Replacements in an antibody Fv against a YozE SAM-like domain

The target is a bacterial YozE SAM-like domain-containing protein: MNFYEWMIGKYYGKDTPRGDLAGDMKHEEEGFPKDGDRQRILDYLDGMFACDECIALFKRCWRDYEKAVPDEGK

The starting Fv, numbered sequentially along each chain, is: VH: EVQLVESGGGLVQPGGSLRLSCAASGFSLSYYDTHWVRQAPGKGLEWVAYISSEGDTTSYADSVKGRFTISADTSKNTAYLQMNSLRAEDTAVYYCARENDLSFPEPSIEYWGQGTLVTVSS VL: DIQMTQSPSSLSASVGDRVTITCRASQSVSSDVAWYQQKPGKAPKLLIYSASKLQSGVPSRFSGSRSGTDFTLTISSLQPEDFATYYCQQDYSTPFTFGQGTKVEIK

The two are predicted to dock like this:
């Protein structure tokens, strides 16, 4: 399970800051890196001029993803 | 005004249990990740645990894993640390803490409570 | 786990001195390092986040820098209220480990 799939499954449709990030990711589904690591996604968000709040939410979600989805399950 | 108030500390025997509470005001726990950080008397800071704003992800330091459980009740705007199988080395002041506002890219800890003392002694 | 090795463990300084405290991460943590000040009987106070960014309300005599895995907190001109213990912390990945602390004492 990649980070995109994990975020959509967990948070899409929720009325929360993480839900808002998942909604933005769903809107940009075709462009969002699905085979990327943390830095590739950060570079993508920087290239999209993502706001500081989006970056902050991504970093928090990524650390949770790493704990919830072991490397062999990615 | 952002405030965090810890309670529930006290004296407990080794092998005992204790539950710490962290009452939050001035913000919603559903918006921010919450941490517990402890400091043994005369010692440095040790990160203990955190819970995600959604309450669905938790992480623990190896020294407490399997013995401590972090939780949150967003309807009461209160986080908890359930401490079981307590040991002498768990003696510390326990701080509840909140991360920076989301306008900051890094999840650095900005807001701290005043701490509650837990003493584990025979 | 990422270890944060902080040095020195203590130092003595006079008001007006330039003070530097260093912290080395055992692996890359990007710029995800924070610095805290703690006075006796008080909760820590965030000074620096993201290695070099000054937290709101913190005096400009405090600064932070990064060189690879080496991080430095500098106090350009030590004031009486700066005698405290200072901690670095990596907030890159869990567990979010702290350095051992540096006690800054009056000479």

Every structure and effect described here comes from computational prediction rather than measurement.

The first trial makes heavy-chain Ser52→Asn + Pro105→Thr + Glu106→Thr, and predicted affinity rises. Where Ser52 only grazes target Arg18 and Asp64, Asn52 rests against both and hydrogen bonds to Asp64, plausibly because its amide reaches a little farther. Thr105 keeps the proline's contact with target Asp52 but not Ile55, and position 106 trades a salt bridge to target Lys59 for a hydrogen bond. No single replacement can be credited, and all three enter the working design.

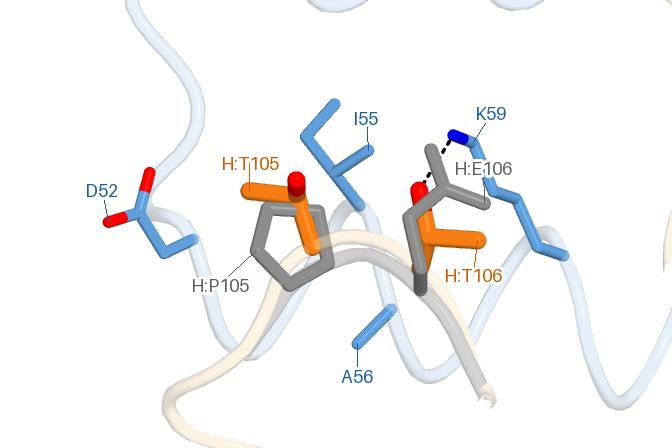
Heavy-chain Pro105→Thr + Glu106→Thr near target Asp52, Ile55 and Lys59, with old side chains gray, new ones orange and target residues blue. Dashes in these pictures mark polar contacts in a single prediction; the text goes by what most predictions agree on, which may be fewer bonds.

With heavy-chain Glu54→His + Leu102→Asn + light-chain Tyr92→His, computed binding goes down sharply. His54 keeps the hydrogen bond to target Thr16 but loses the salt bridge to Lys14. Asn102 gives up the leucine's packing against target Glu53 and Arg60, His92 leaves target Arg38, and the pose shifts. The working design stays as it is.

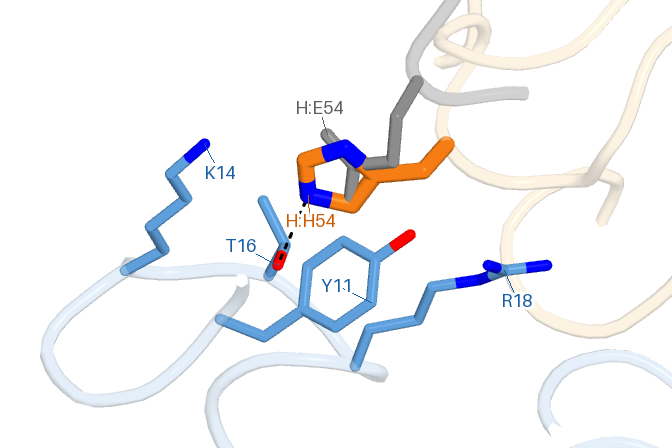
Heavy-chain Glu54→His beside target Tyr11, Lys14, Thr16 and Arg18.

Next come heavy-chain Thr105→Glu + Pro107→Asp + light-chain Phe96→Asp, and predicted affinity falls steeply. The variant cannot be placed reliably, so only the old contacts guide us. Pro107 lies against target Lys59, Arg60 and Arg63, and Phe96 against that same Arg63. Acids might seem to suit these basic residues, but their long side chains also offer packing surface that aspartate probably covers poorly. Glu105 could also repel target Asp52.

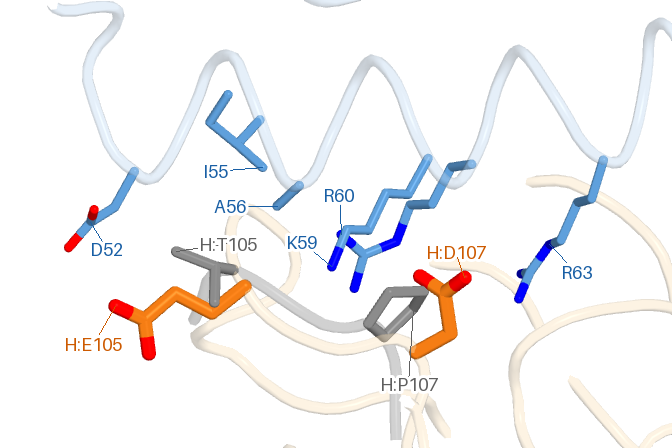
Heavy-chain Pro107→Asp + Thr105→Glu, overlaid on the earlier pose, with target Asp52, Lys59, Arg60 and Arg63.

Heavy-chain Asn52→Trp + Thr57→Asp + Leu102→Ala sends computed binding far down and leaves the pose uncertain. In the working design, Asn52 and Thr57 both touch target Asp64, so tryptophan may crowd that spot while aspartate brings a like charge to it. Alanine would also remove most of the side chain that meets target Glu53 and Arg60.

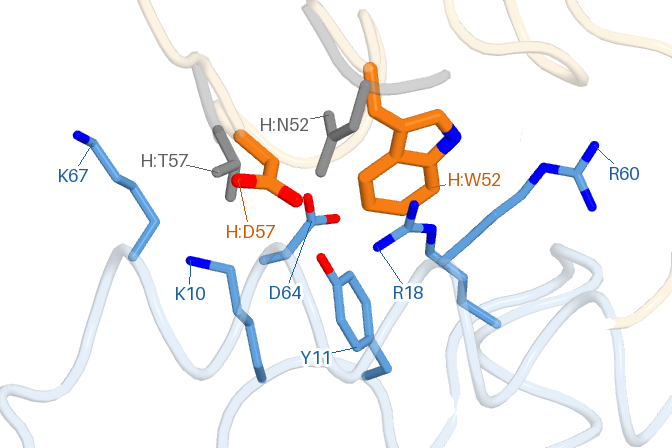
Heavy-chain Asn52→Trp + Thr57→Asp, overlaid on the earlier pose, near target Tyr11, Arg18 and Asp64.

For heavy-chain Ser59→Tyr + light-chain Asp32→Trp + Tyr92→Gln, the fall in predicted affinity is large. None of the new residues holds a contact. Ser59's packing against target Lys67 goes, as do Tyr92's against target Arg38 and Asp32's salt bridges to target Arg38 and Lys59. Losing the acid between those two basic residues is a likely contributor.

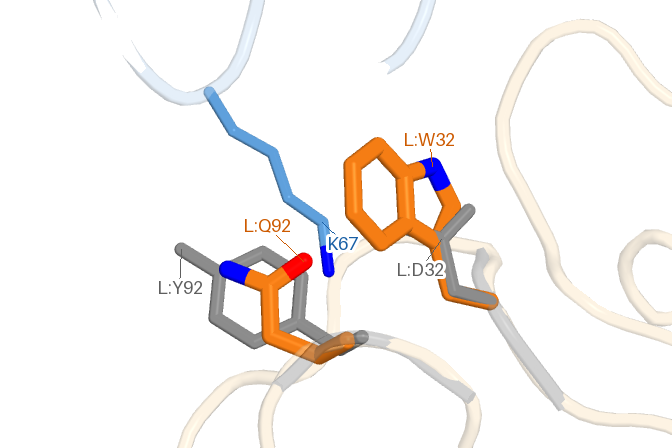
Light-chain Asp32→Trp + Tyr92→Gln, with the old binder overlaid on the new pose and target Lys67 drawn.

Heavy-chain Asp33→Trp + Leu102→Glu takes computed binding down a long way. No dependable pose emerges, but tryptophan cannot reproduce Asp33's salt bridges to target Arg18 and Arg63. Glu102 would meanwhile put a negative charge where leucine meets target Glu53. Either change could account for the loss.

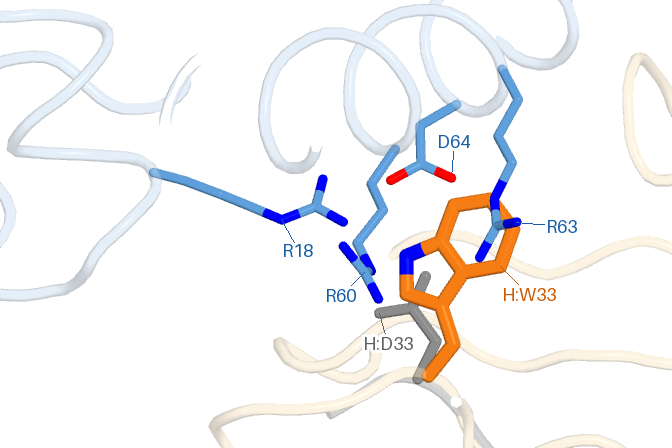
Heavy-chain Asp33→Trp, overlaid on the earlier pose, among target Arg18, Arg60, Arg63 and Asp64.

The next trial combines heavy-chain Phe104→Val + Thr105→Tyr + light-chain Tyr92→Gln, and predicted affinity falls markedly. Phe104 only brushes target Ala56, so it has little to lose. Tyr105 gives up the threonine's contact with target Asp52, neighboring Thr106 loses its hydrogen bond to target Lys59, and Gln92 does not hold target Arg38. A bulky ring at 105 may unseat this stretch of CDR-H3.

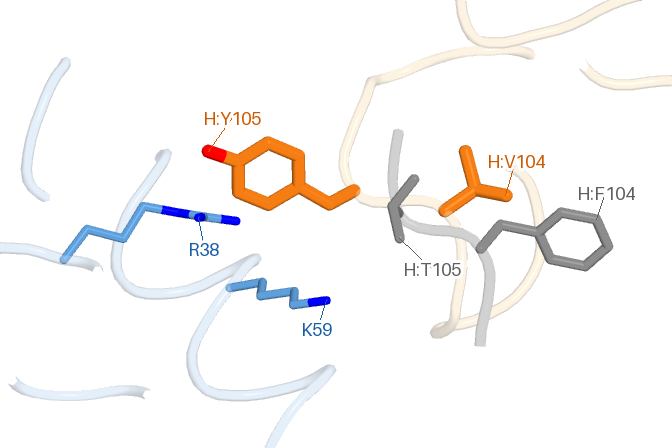
Heavy-chain Thr105→Tyr + Phe104→Val, with the old binder overlaid on the new pose, near target Arg38 and Lys59.

After heavy-chain Asn52→Tyr + light-chain Phe96→Leu, computed binding goes down heavily. Tyr52 finds target Tyr11 and hydrogen bonds to Arg18, but abandons Asp64. Nearby, heavy-chain Glu54 loses its salt bridge to target Lys14, which suggests that the ring fits only by disturbing CDR-H2. Leu96 retains little of the phenylalanine's contact with target Arg63.

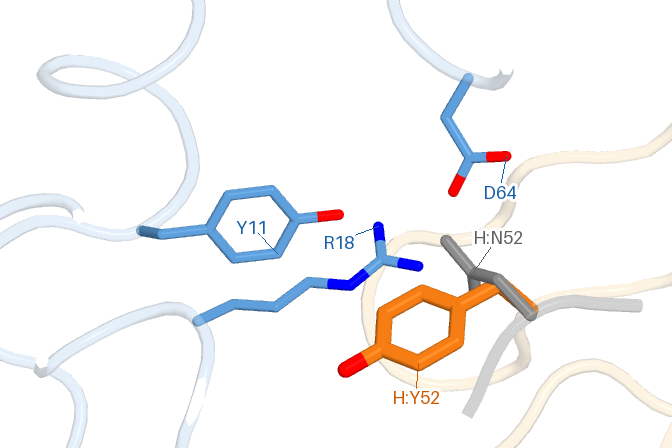
Heavy-chain Asn52→Tyr with target Tyr11, Arg18 and Asp64.

Heavy-chain Asp101→Glu + Leu102→Ile + light-chain Ser93→His makes predicted affinity fall. Position 101 stays at the fringe of target Arg60, and His93 gains a hydrogen bond to target Glu66. Ile102, however, only skims target Glu53 and Arg60, and heavy-chain Thr106 loses its bond to target Lys59. Isoleucine branches closer to the backbone than leucine and may fit this helical surface less well.

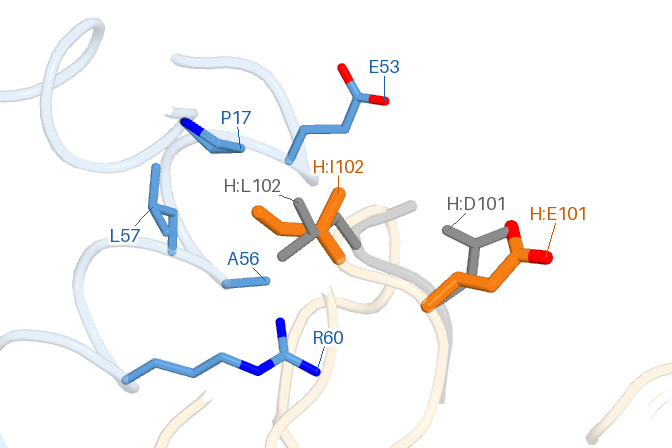
Heavy-chain Leu102→Ile + Asp101→Glu facing target Glu53, Ala56, Leu57 and Arg60.

With heavy-chain Ser59→Tyr + Glu99→Trp + Asn100→Thr, computed binding goes far down, and the complex has no trustworthy arrangement. In the working design, Glu99 pairs with target Arg60 and Arg63, Asn100 hydrogen bonds to that Arg60, and Ser59 touches target Lys67. Putting an indole in place of the acid that serves both arginines seems the likeliest cost.

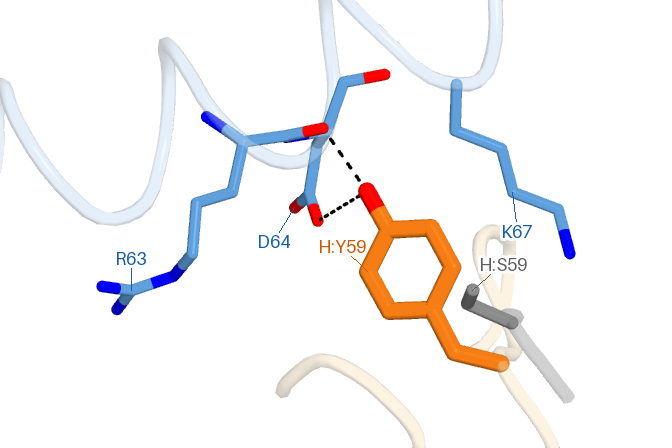
Heavy-chain Ser59→Tyr near target Arg63, Asp64 and Lys67.

Heavy-chain Ser53→Ala + Asp56→Glu + Thr57→Lys brings a steep fall in predicted affinity, with the pose unresolved. Ser53 hardly meets target Arg18, whereas Asp56 sits against target Lys10 and hydrogen bonds to Tyr11, a geometry that an extra methylene could spoil. Lys57 might in principle pair with target Asp64, but may be too long for a site where threonine already touches it.

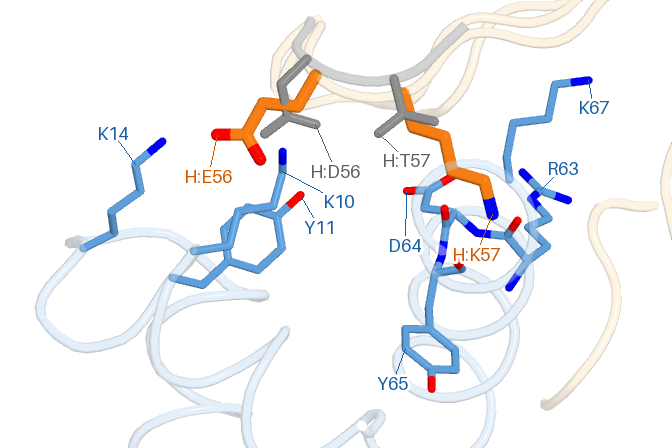
Heavy-chain Asp56→Glu + Thr57→Lys, overlaid on the earlier pose, near target Lys10, Tyr11, Lys14 and Asp64.

With heavy-chain Thr57→Ser + light-chain Asp32→Glu, computed binding goes up. Ser57 stays against target Asp64 and adds a hydrogen bond to it. Glu32 keeps the salt bridge to target Arg38, while its contact with Lys59 is modelled here as packing. Both replacements preserve the functional group and alter its presentation, so a finer fit is a reasonable reading. Both join the working design.

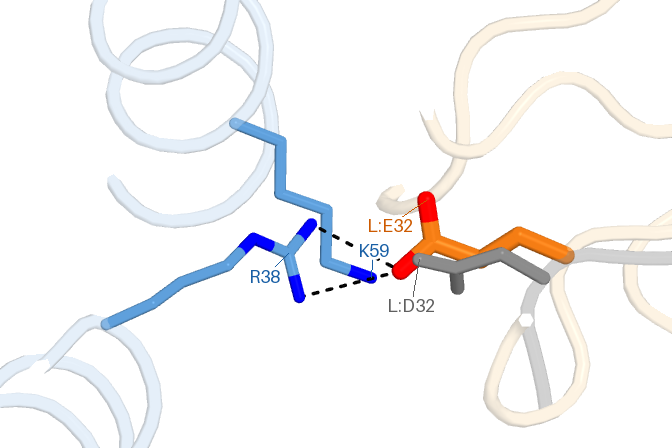
Light-chain Asp32→Glu with target Arg38 and Lys59.

On that background, heavy-chain Asn52→Met + Pro107→Ile makes predicted affinity fall sharply, and no convincing pose is found. Methionine cannot donate the asparagine's hydrogen bond to target Asp64. Isoleucine is nonpolar like proline, but lacks the ring that probably shapes the loop against target Lys59, Arg60 and Arg63.

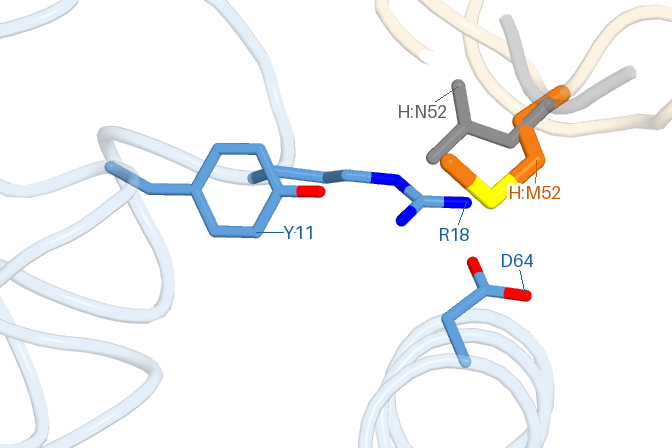
Heavy-chain Asn52→Met beside target Tyr11, Arg18 and Asp64.

Heavy-chain Phe104→Val + Ser108→Thr + light-chain Asp91→Glu follows, and predicted affinity rises. The contacts do not explain why. Val104 just brushes target Ala56, positions 108 and 91 have no stable target contact before or after, and heavy-chain Glu54 even loses its salt bridge to target Lys14. All three replacements pass into the working design.

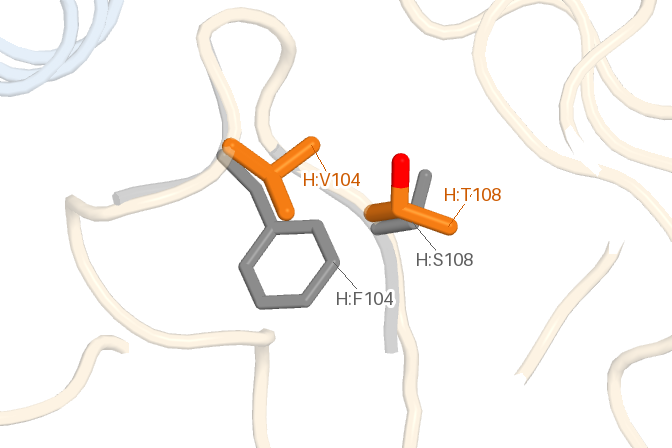
Heavy-chain Phe104→Val + Ser108→Thr, with no target residue near enough to draw.

Heavy-chain Glu54→Asn + light-chain Tyr92→Gln + Phe96→Leu leaves computed binding about level, and the working design is retained. Asn54 preserves the hydrogen bond to target Thr16, and Gln92 this time rests against target Arg38. Leu96 loses target Arg63, but light-chain Thr94 picks it up. This tolerance suggests that the earlier losses involving Gln92 or Leu96 owe much to the accompanying replacements.

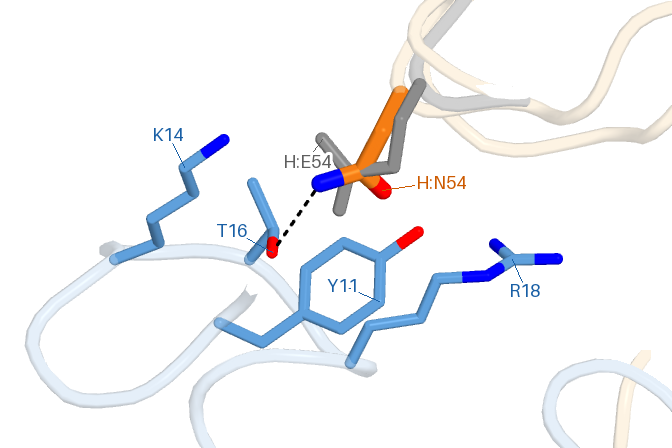
Heavy-chain Glu54→Asn among target Tyr11, Lys14, Thr16 and Arg18.

Under heavy-chain Asn52→Ser + Glu54→Asp + Thr105→Pro, computed binding goes down. Pro105 meets target Asp52 and Ile55 just as threonine now does, which points toward CDR-H2 as the cause. There Ser52 loses the hydrogen bond to target Asp64, Asp54 loses the one to target Thr16, and heavy-chain Asp56 gives up packing against target Lys10 and Tyr11. Length alone cannot explain position 54, since the equally short asparagine keeps its bond.

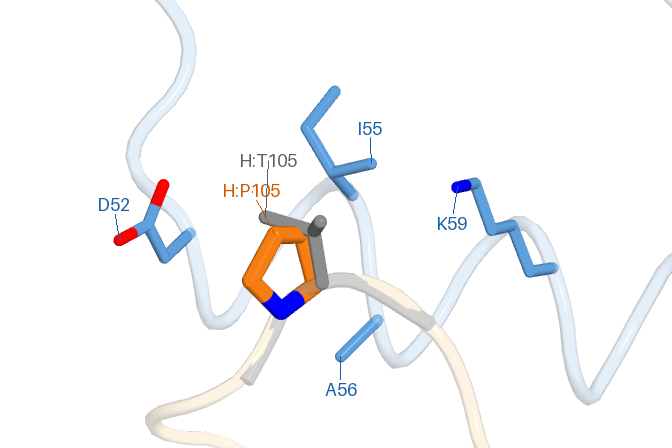
Heavy-chain Thr105→Pro next to target Asp52, Ile55, Ala56 and Lys59.

Heavy-chain Asn52→Tyr + Ser53→Gln + Pro107→Tyr produces a large fall in predicted affinity. Without a reliable pose, crowding is only an inference, but all three side chains grow. Tyrosines replace both the amide bonded to target Asp64 and the compact ring against target Lys59 and Arg60.

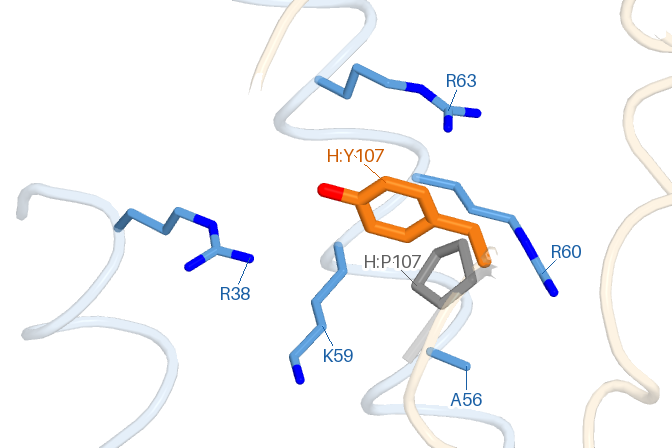
Heavy-chain Pro107→Tyr near target Ala56, Lys59, Arg60 and Arg63.

The best design overall carries heavy-chain Ser52→Asn + Thr57→Ser + Phe104→Val + Pro105→Thr + Glu106→Thr + Ser108→Thr + light-chain Asp32→Glu + Asp91→Glu. Its predicted affinity is far above that of the start, and its interface is modelled with confidence. Its sequence is: VH: EVQLVESGGGLVQPGGSLRLSCAASGFSLSYYDTHWVRQAPGKGLEWVAYINSEGDSTSYADSVKGRFTISADTSKNTAYLQMNSLRAEDTAVYYCARENDLSVTTPTIEYWGQGTLVTVSS VL: DIQMTQSPSSLSASVGDRVTITCRASQSVSSEVAWYQQKPGKAPKLLIYSASKLQSGVPSRFSGSRSGTDFTLTISSLQPEDFATYYCQQEYSTPFTFGQGTKVEIK

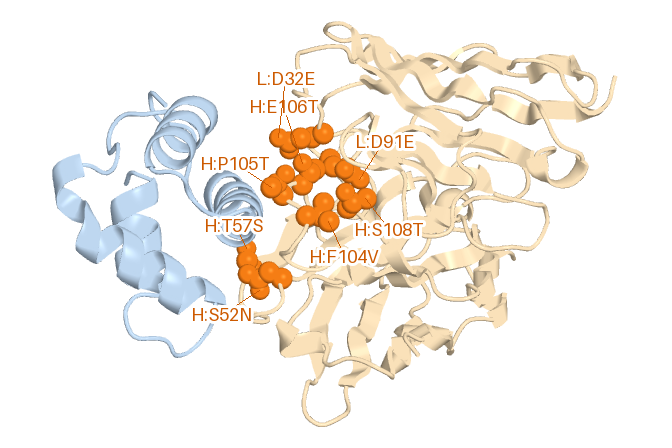
The whole final complex, with the target pale blue, the binder pale orange and side chains that differ from the start as orange spheres.

The predictions favor a binder that meets this target's basic residues with well-placed acids. Heavy-chain Asp33 pairs with target Arg18 and Arg63, heavy-chain Glu99 with target Arg60 and Arg63, heavy-chain Asp56 with target Lys14, and light-chain Glu32 with target Arg38 and Lys59. Around target Asp64 they favor small hydrogen-bond donors, heavy-chain Asn52 and Ser57, alongside the unchanged Tyr50. Along the target's helical stretch from Asp52 to Arg60, they favor the close fit of heavy-chain Leu102, Thr105 and Pro107, with Thr106 supplying a hydrogen bond. Heavy-chain position 54 and light-chain positions 92 and 96 appear more forgiving, accepting asparagine, glutamine and leucine together.

The predictions disfavor large side chains at heavy-chain 52, tryptophan in place of the salt-bridging acids, added acids near target Asp52, Glu53 or Asp64, and every replacement tried for heavy-chain Leu102 or Pro107. Because each trial changes several residues, these preferences are inferred from combinations and remain uncertain for any one position.